Mutational analysis of a minibinder against a Brassicaceae protein kinase

The target is a non-specific serine/threonine protein kinase from Brassicaceae, or possibly one domain of it.

Target sequence: MTGLRRLISKFICCSTPPLAENQYSYSQVKKITNNFNKVHGKGGFGVIYHGVLRREQVAVKMLNRASVYDIQQFTKEVHDFVEVRHNNLVRLIGYCDEGEHLALIYEFVGNGNLQDHLSGMFGTVLSWERRLKIIIGVAEGLAYLHRDLRVLHRYVKPTNILLDETFEAKLADFGMSRSFPTDPNTQASNKIYVKPGREPYVDSEYFSSNRLTEASDIYSFGIVLLEMITNQPVVDVKRESPHIAMWFNLEVAKGDALEVVDSRLNGDFEPNSVRKTMEIARACAGRSVPSMSQVVVELNECLTLEMARAR

Starting binder sequence: SFPTLEELKEFQKEFNKKLKEFKKGKNKDEFGIDFDDFDDDEEDEKYLIAVLYKIPWDKFFNR

This is the structural model for those sequences.
């Protein structure tokens, strides 16, 4: 008796299928963004719009549908992150995959990015205690990605570190993320040739070997640490030592490591807290790379030193 | 242990020498990277320097 019902089901299945729990139609995305009224940001990936969903602010990233690879990365981001909840990761609320329209809907994190805070754009200087808390949050987010999800971020930099109203750090921009095997020494499954964005935070081992490991994210984190300590650009082509890591190592070797610390802090920090953070940065950007879980432990010791001074 | 100041100065000299040779069109294949995709803008130069820093560092201090 079910032959007619099967035939009807086939015709219905050729129409618009039901939406998944976190899936939004393009019509809903237009409503959420108020017809794309307010641009929050632009890039090679597409445009980010401000939106409102259920009385909460959201960020809607509309993606350029350039290739099959871009669709695969979109699908993987949704699969890997739509169920993820972590204090130090920007929450993926939902997605749109309707026709030519690919969108990712994120929580809105409203206190700007770390690069803008470091540059002094907002008129204040982050205290050393605040810098430590931010970098600990970043390290905890990365440790969670690596240990719990087995995912590499691949795009760790200050513009992808967002701050909420309490200055809690939240990692953003998972569009370049990549799963890795449970055996951290098995590098063959991490072979991807994808031309990354031209970013000075990238571990050169990735380019020479096409091997992605936790070490790639840990290197980028180490470069962020050097920026947080020194407020120096990662690359300055007019500097005798153009790369921040080379410059930092030379300056520290000359004698007084504390002279490279961001002068805007005006010495308002516990010196051993900063020295220990410098050693962590060297380890992350150096030969003997620690795990992000080890880095979290070490950075909390730095924070303990700083807070003991301030109390 | 961390390299000495003299070792770091020697690495800096070697890095700057190789970068200068690369800008003259030499040693392109030594780094195993296709530089034909690079433009002469500031962002590409910053990225090139970041990539090139780590490769010579490992070769200079490892054997």

All structures and outcomes described here are computed predictions, not measurements, and real binding may differ.

1. Once Q12E is introduced into the binder, its predicted interaction with the target weakens. In helix 1, Q12 lies against target E240, M246 and L250 and hydrogen-bonds to S241 and the E240 backbone, whereas the variant cannot be placed reliably. Glutamate probably suffers from losing the amide's hydrogen-bond donor and bringing a negative charge beside E240. Q12 is retained.

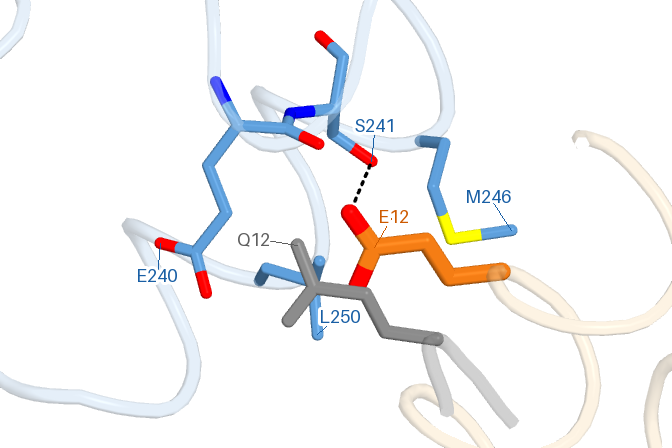
Q12E, with the old side chain in gray, the new one in orange, and target E240, S241, M246 and L250 in blue. Only one of the repeated predictions is pictured each time, with dashes for its possible hydrogen bonds; the text follows the consensus of the predictions, so the two can differ.

2. For the binder carrying I49V, the modelled association is favored over the starting design. Both side chains at this helix 2 position rest on target V235, P242 and H243, while elsewhere binder K54 loses its salt bridge to target D203. The smaller valine may fit more comfortably, although the contacts do not explain the gain. V49 is carried forward.

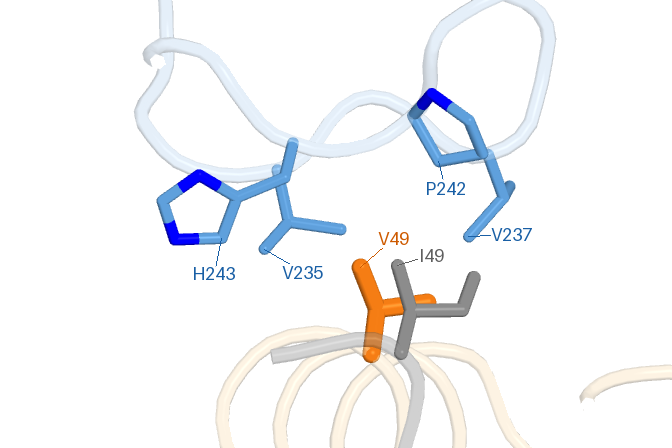
I49V beside target V235, V237, P242 and H243.

3. Predicted binding after F31I and E45Y is sharply reduced. Loop residue F31 only grazes target F207, and E45 in helix 2 leans on target V237; with both replaced, no dependable binding mode emerges. A rigid aromatic ring may fit poorly beside V237, but the two effects cannot be separated. Neither mutation is kept.

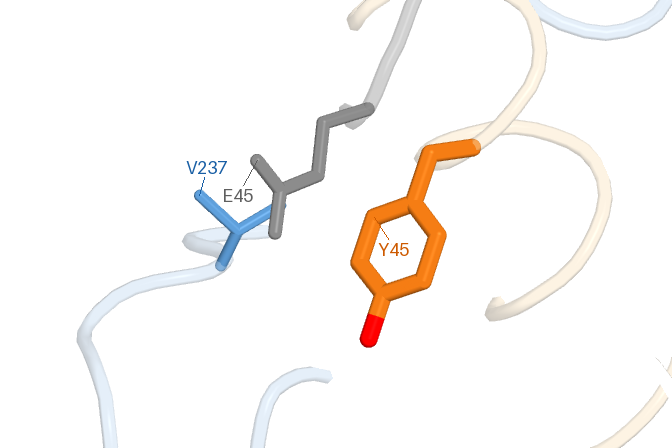
E45Y beside target V237.

4. Against the target, the form with Q12N and V49I is predicted to perform worse than the best design so far. Its position on the target is uncertain. The shorter asparagine may fail to reach target S241, the hydrogen-bond partner of Q12, yet restoring the less favored isoleucine beside target V235, P242 and H243 could itself account for the decline. Q12 and V49 stay.

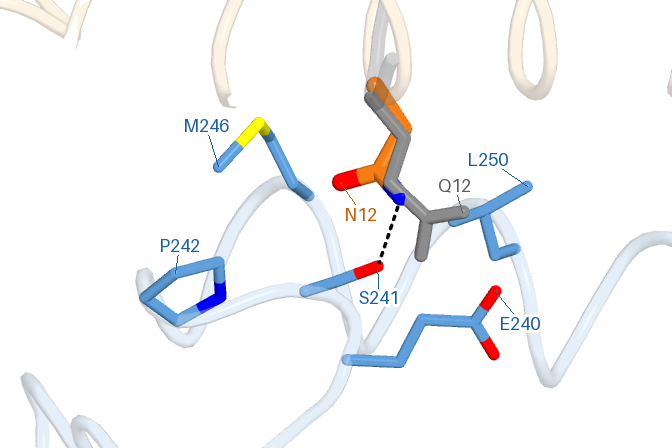
Q12N with target E240, S241, P242, M246 and L250.

5. Once D34F, E42L and Y53N are introduced, the computed interaction weakens greatly, and the binder has no well-defined placement. Beforehand, loop residue D34 has no steady partner and E42 in helix 2 only brushes target V237, but Y53 sits against target H243, A245 and M246. Losing that broad aromatic surface is the likeliest cause, though it is not isolated. All three mutations are discarded.

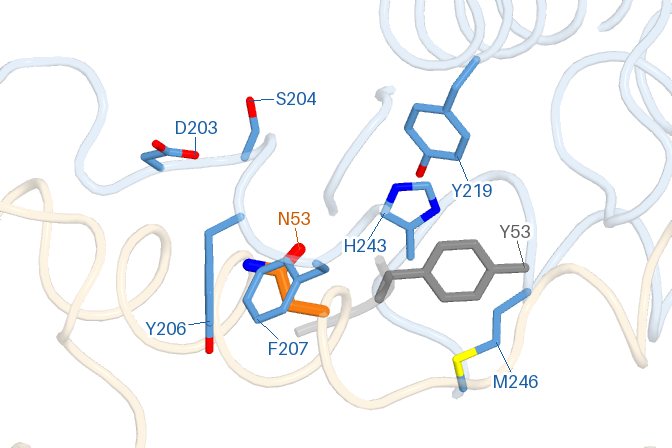
Y53N superimposed on the earlier design's pose, with target residues including Y219, H243 and M246.

6. For the binder carrying E30W, F31S and V51L, the predicted association is strongly disfavored relative to the best design so far. E30 in the loop makes no lasting contact, while target F207 is touched lightly by F31 and more fully by V51 of helix 2. The variant yields no trustworthy complex, perhaps because a small polar serine and a longer leucine disturb the fit around F207. It is set aside.

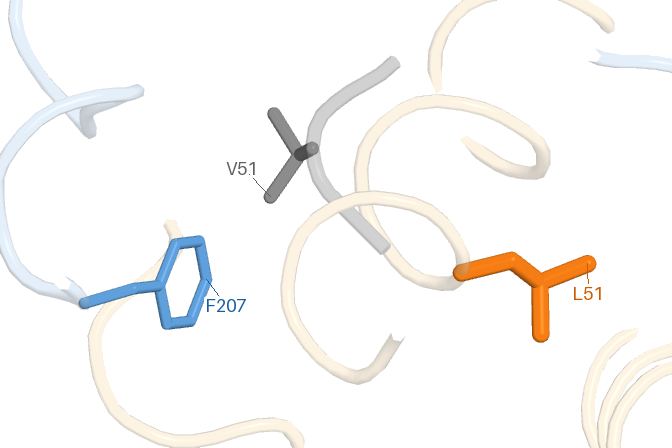
V51L superimposed on the earlier design's pose, beside target F207.

7. Binding after D37G and K54R is tentatively predicted to improve. Neither residue at loop position 37 contacts the target steadily. In helix 2, K54 meets target S204 and Y219, of which R54 keeps only Y219; the binder also shifts, and its I33 leaves target F207. Glycine may relax the loop, or the flat guanidinium group may suit the tyrosine ring, but the contacts offer no clear explanation. Both mutations are adopted.

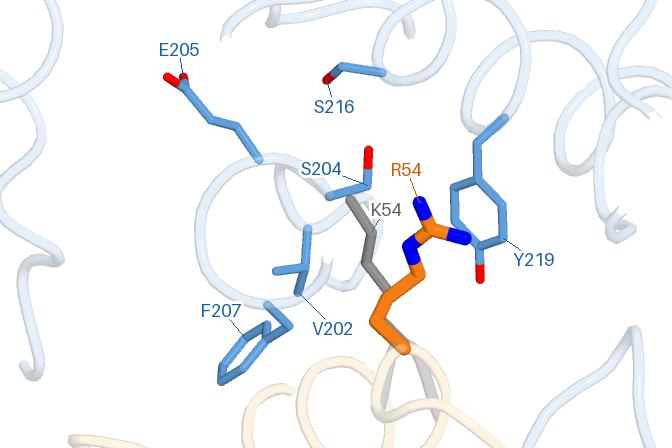
K54R among target residues including S204, F207 and Y219.

8. Against the target, the form with Q12E, I33L and Y47S is expected to perform far worse than the best design so far. It finds no reliable orientation. Neither I33 in the loop nor Y47 in helix 2 has a steady contact to lose, so repulsion between E12 and target E240 is again plausible. The drop is larger than with Q12E alone, suggesting that the other mutations or the altered background also matter. None is kept.

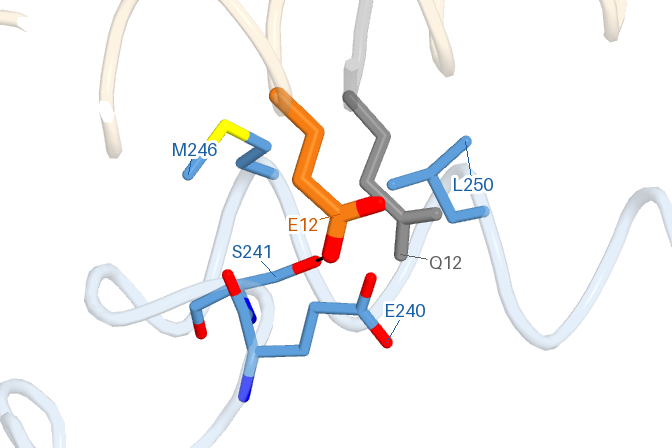
Q12E with target E240, S241, M246 and L250.

9. Once E45F and Y53S are introduced, the modelled interaction weakens severely, leaving the binding mode unresolved. Serine is too small to span target Y219, H243, A245 and M246 as Y53 does, and phenylalanine puts a ring where E45 meets target V237. Each echoes an earlier unfavorable variant, so either helix 2 mutation could be responsible. Both are dropped.

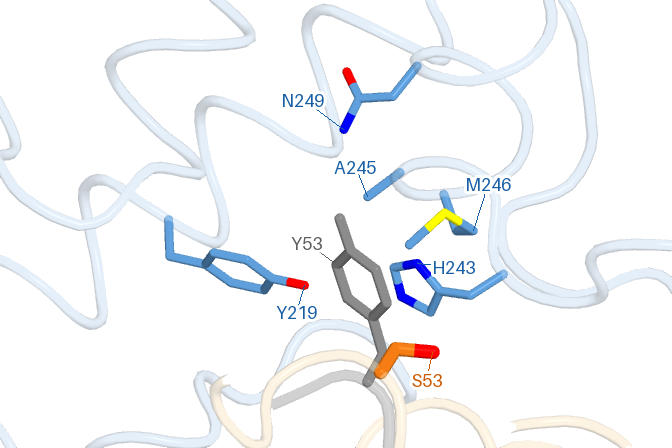
Y53S with target Y219, H243, A245, M246 and N249.

10. For the binder carrying F15M, K46V and R54V, the computed association is heavily disfavored relative to the best design so far. F15 in helix 1 covers target P242 and M246, while K46 and R54 in helix 2 reach target V235 and Y219, respectively. No credible placement remains. Short, branched valines may lose that reach and destabilize the helix, and methionine may replace the ring poorly. The variant is not pursued.

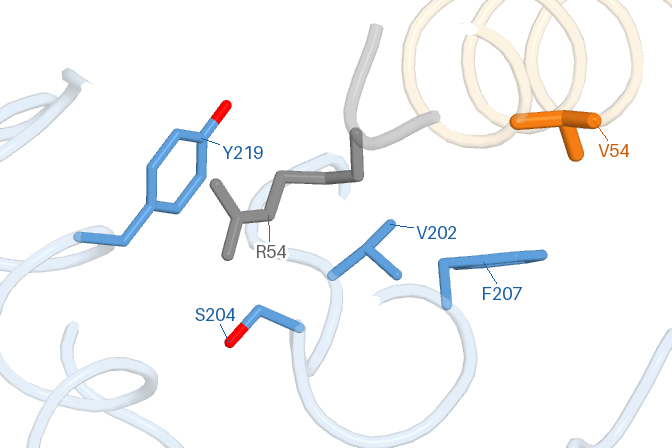
R54V superimposed on the earlier design's pose, with target V202, S204, F207 and Y219.

11. Predicted binding after F2H, E45L and P56M is improved, tentatively. Near the binder's N-terminus, F2 rests on target N249 and R282; H2 stays against R282 and hydrogen-bonds to both it and target E279, so a polar ring plausibly suits this charged patch. In helix 2, L45 offers target V237 an aliphatic partner, and M56, like the proline, has no steady contact but may regularize the helix. As the binder shifts, its I33 and Y47 meet target F207 and E199, respectively, R54 hydrogen-bonds to the backbone of target A285, and Y53 leaves target Y219. All three mutations are kept, their individual shares unknown.

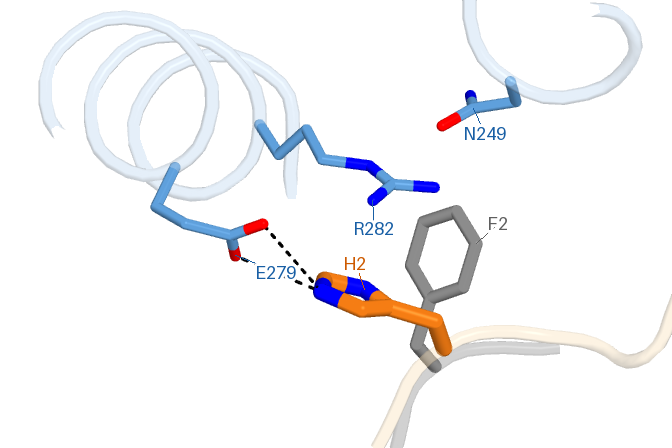
F2H with target N249, E279 and R282.

12. Against the target, the form with Q12R, F35M and A50K is predicted to perform better than the best design so far. R12 trades the hydrogen bond to target S241 for a salt bridge with E240 and lies along M246 and L250, despite the like charge of nearby target K254. In the loop, M35 reaches target V194 where F35 had no steady partner, and position 50 in helix 2 moves from target P200 to V234 and V235. The binder shifts again, and its G32 and D34 form backbone hydrogen bonds with target I192. Binder I33 and V51 leave target F207, and R54 loses a salt bridge to target D203. Charge complementarity at position 12 would agree with the Q12E result, but the gain belongs to the three mutations together, and all are carried forward.

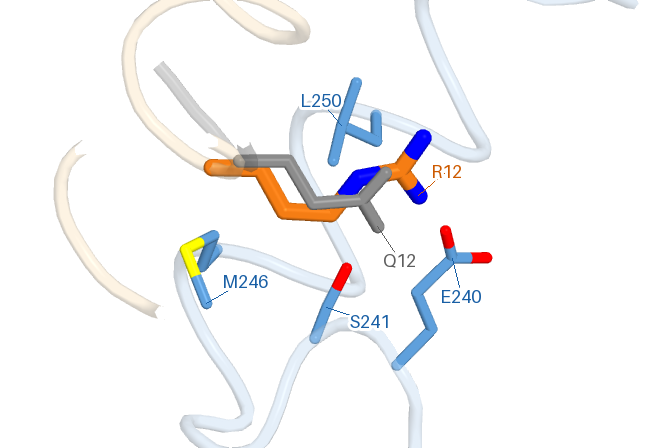
Q12R with target E240, S241, M246 and L250.

13. Once G32N is introduced, the predicted interaction persists essentially unaltered. This loop position keeps its backbone hydrogen bond to target I192, and the new side chain touches and hydrogen-bonds to target N190. Such a polar contact may merely replace interactions with water. G32 is retained.

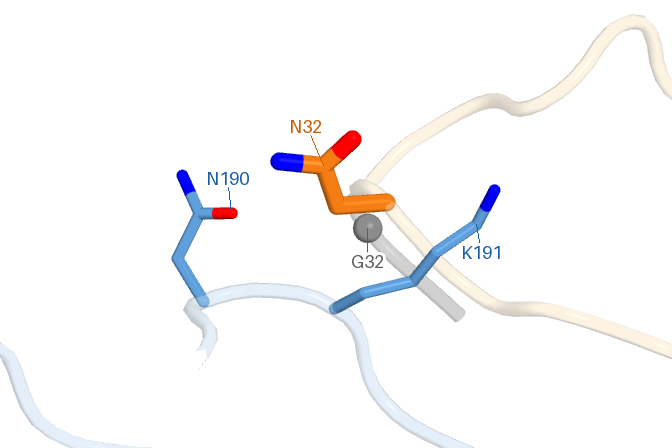
G32N beside target N190 and K191.

14. For the binder carrying G32N and I33L, the modelled association is on par with the best design so far. N32 touches target N190 and preserves the backbone bond, and L33 settles onto target I192 and V194, which I33 only skims. Binder L45 and V51, however, lose contact with target V237 and I192, respectively, which may cancel any benefit. Neither mutation is adopted.

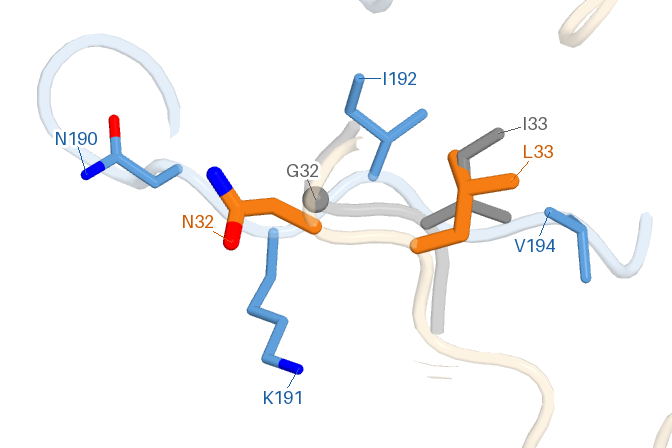
G32N and I33L with target N190, K191, I192 and V194.

The best design overall is variant 12, which carries F2H, Q12R, F35M, D37G, E45L, I49V, A50K, K54R and P56M and is predicted to bind far better than the starting design.

Final sequence: SHPTLEELKEFRKEFNKKLKEFKKGKNKDEFGIDMDGFDDDEEDLKYLVKVLYRIMWDKFFNR

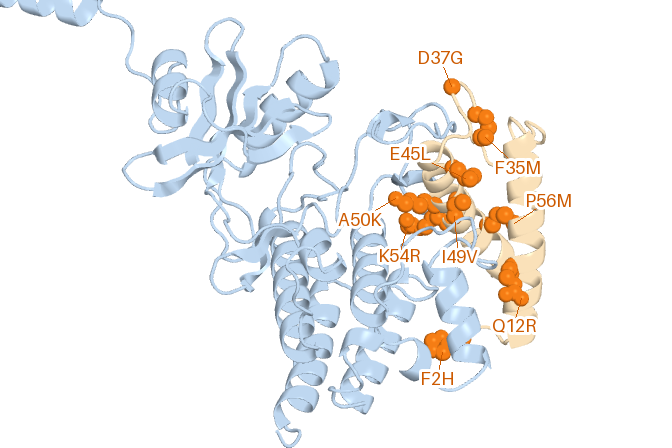
The whole final complex, with the target in pale blue, the binder in pale orange, and side chains that differ from the start as orange spheres.

The predictions favor a binder that engages this target with two helices and the intervening loop. Helix 1 presents hydrophobic L5, L8, F11 and F15 to the target surface formed by P242, M246, L250 and A253. It is supported by a long, positive side chain at position 12 facing target E240 and a polar ring at position 2 facing target E279 and R282.

On helix 2, the favored arrangement has a small valine at 49, an aliphatic residue at 45 beside target V237, long side chains at 46 and 50 over target V235, tyrosine at 53 across target H243, A245 and M246, and arginine at 54 against target F207 and Y219. The loop pairs its backbone with target I192, covers target V194 with M35 and F38, and joins helix 2 in offering acidic D39 and D44 to target K195. Extra side-chain contacts at 32 and 33 bring no predicted gain.

The predictions disfavor glutamate at position 12. With less certainty, because these mutations appear only in combination, they also argue against aromatic rings at 45, small polar residues at 53, loss of the ring at 15 or 31, and short side chains at 12, 46 and 54.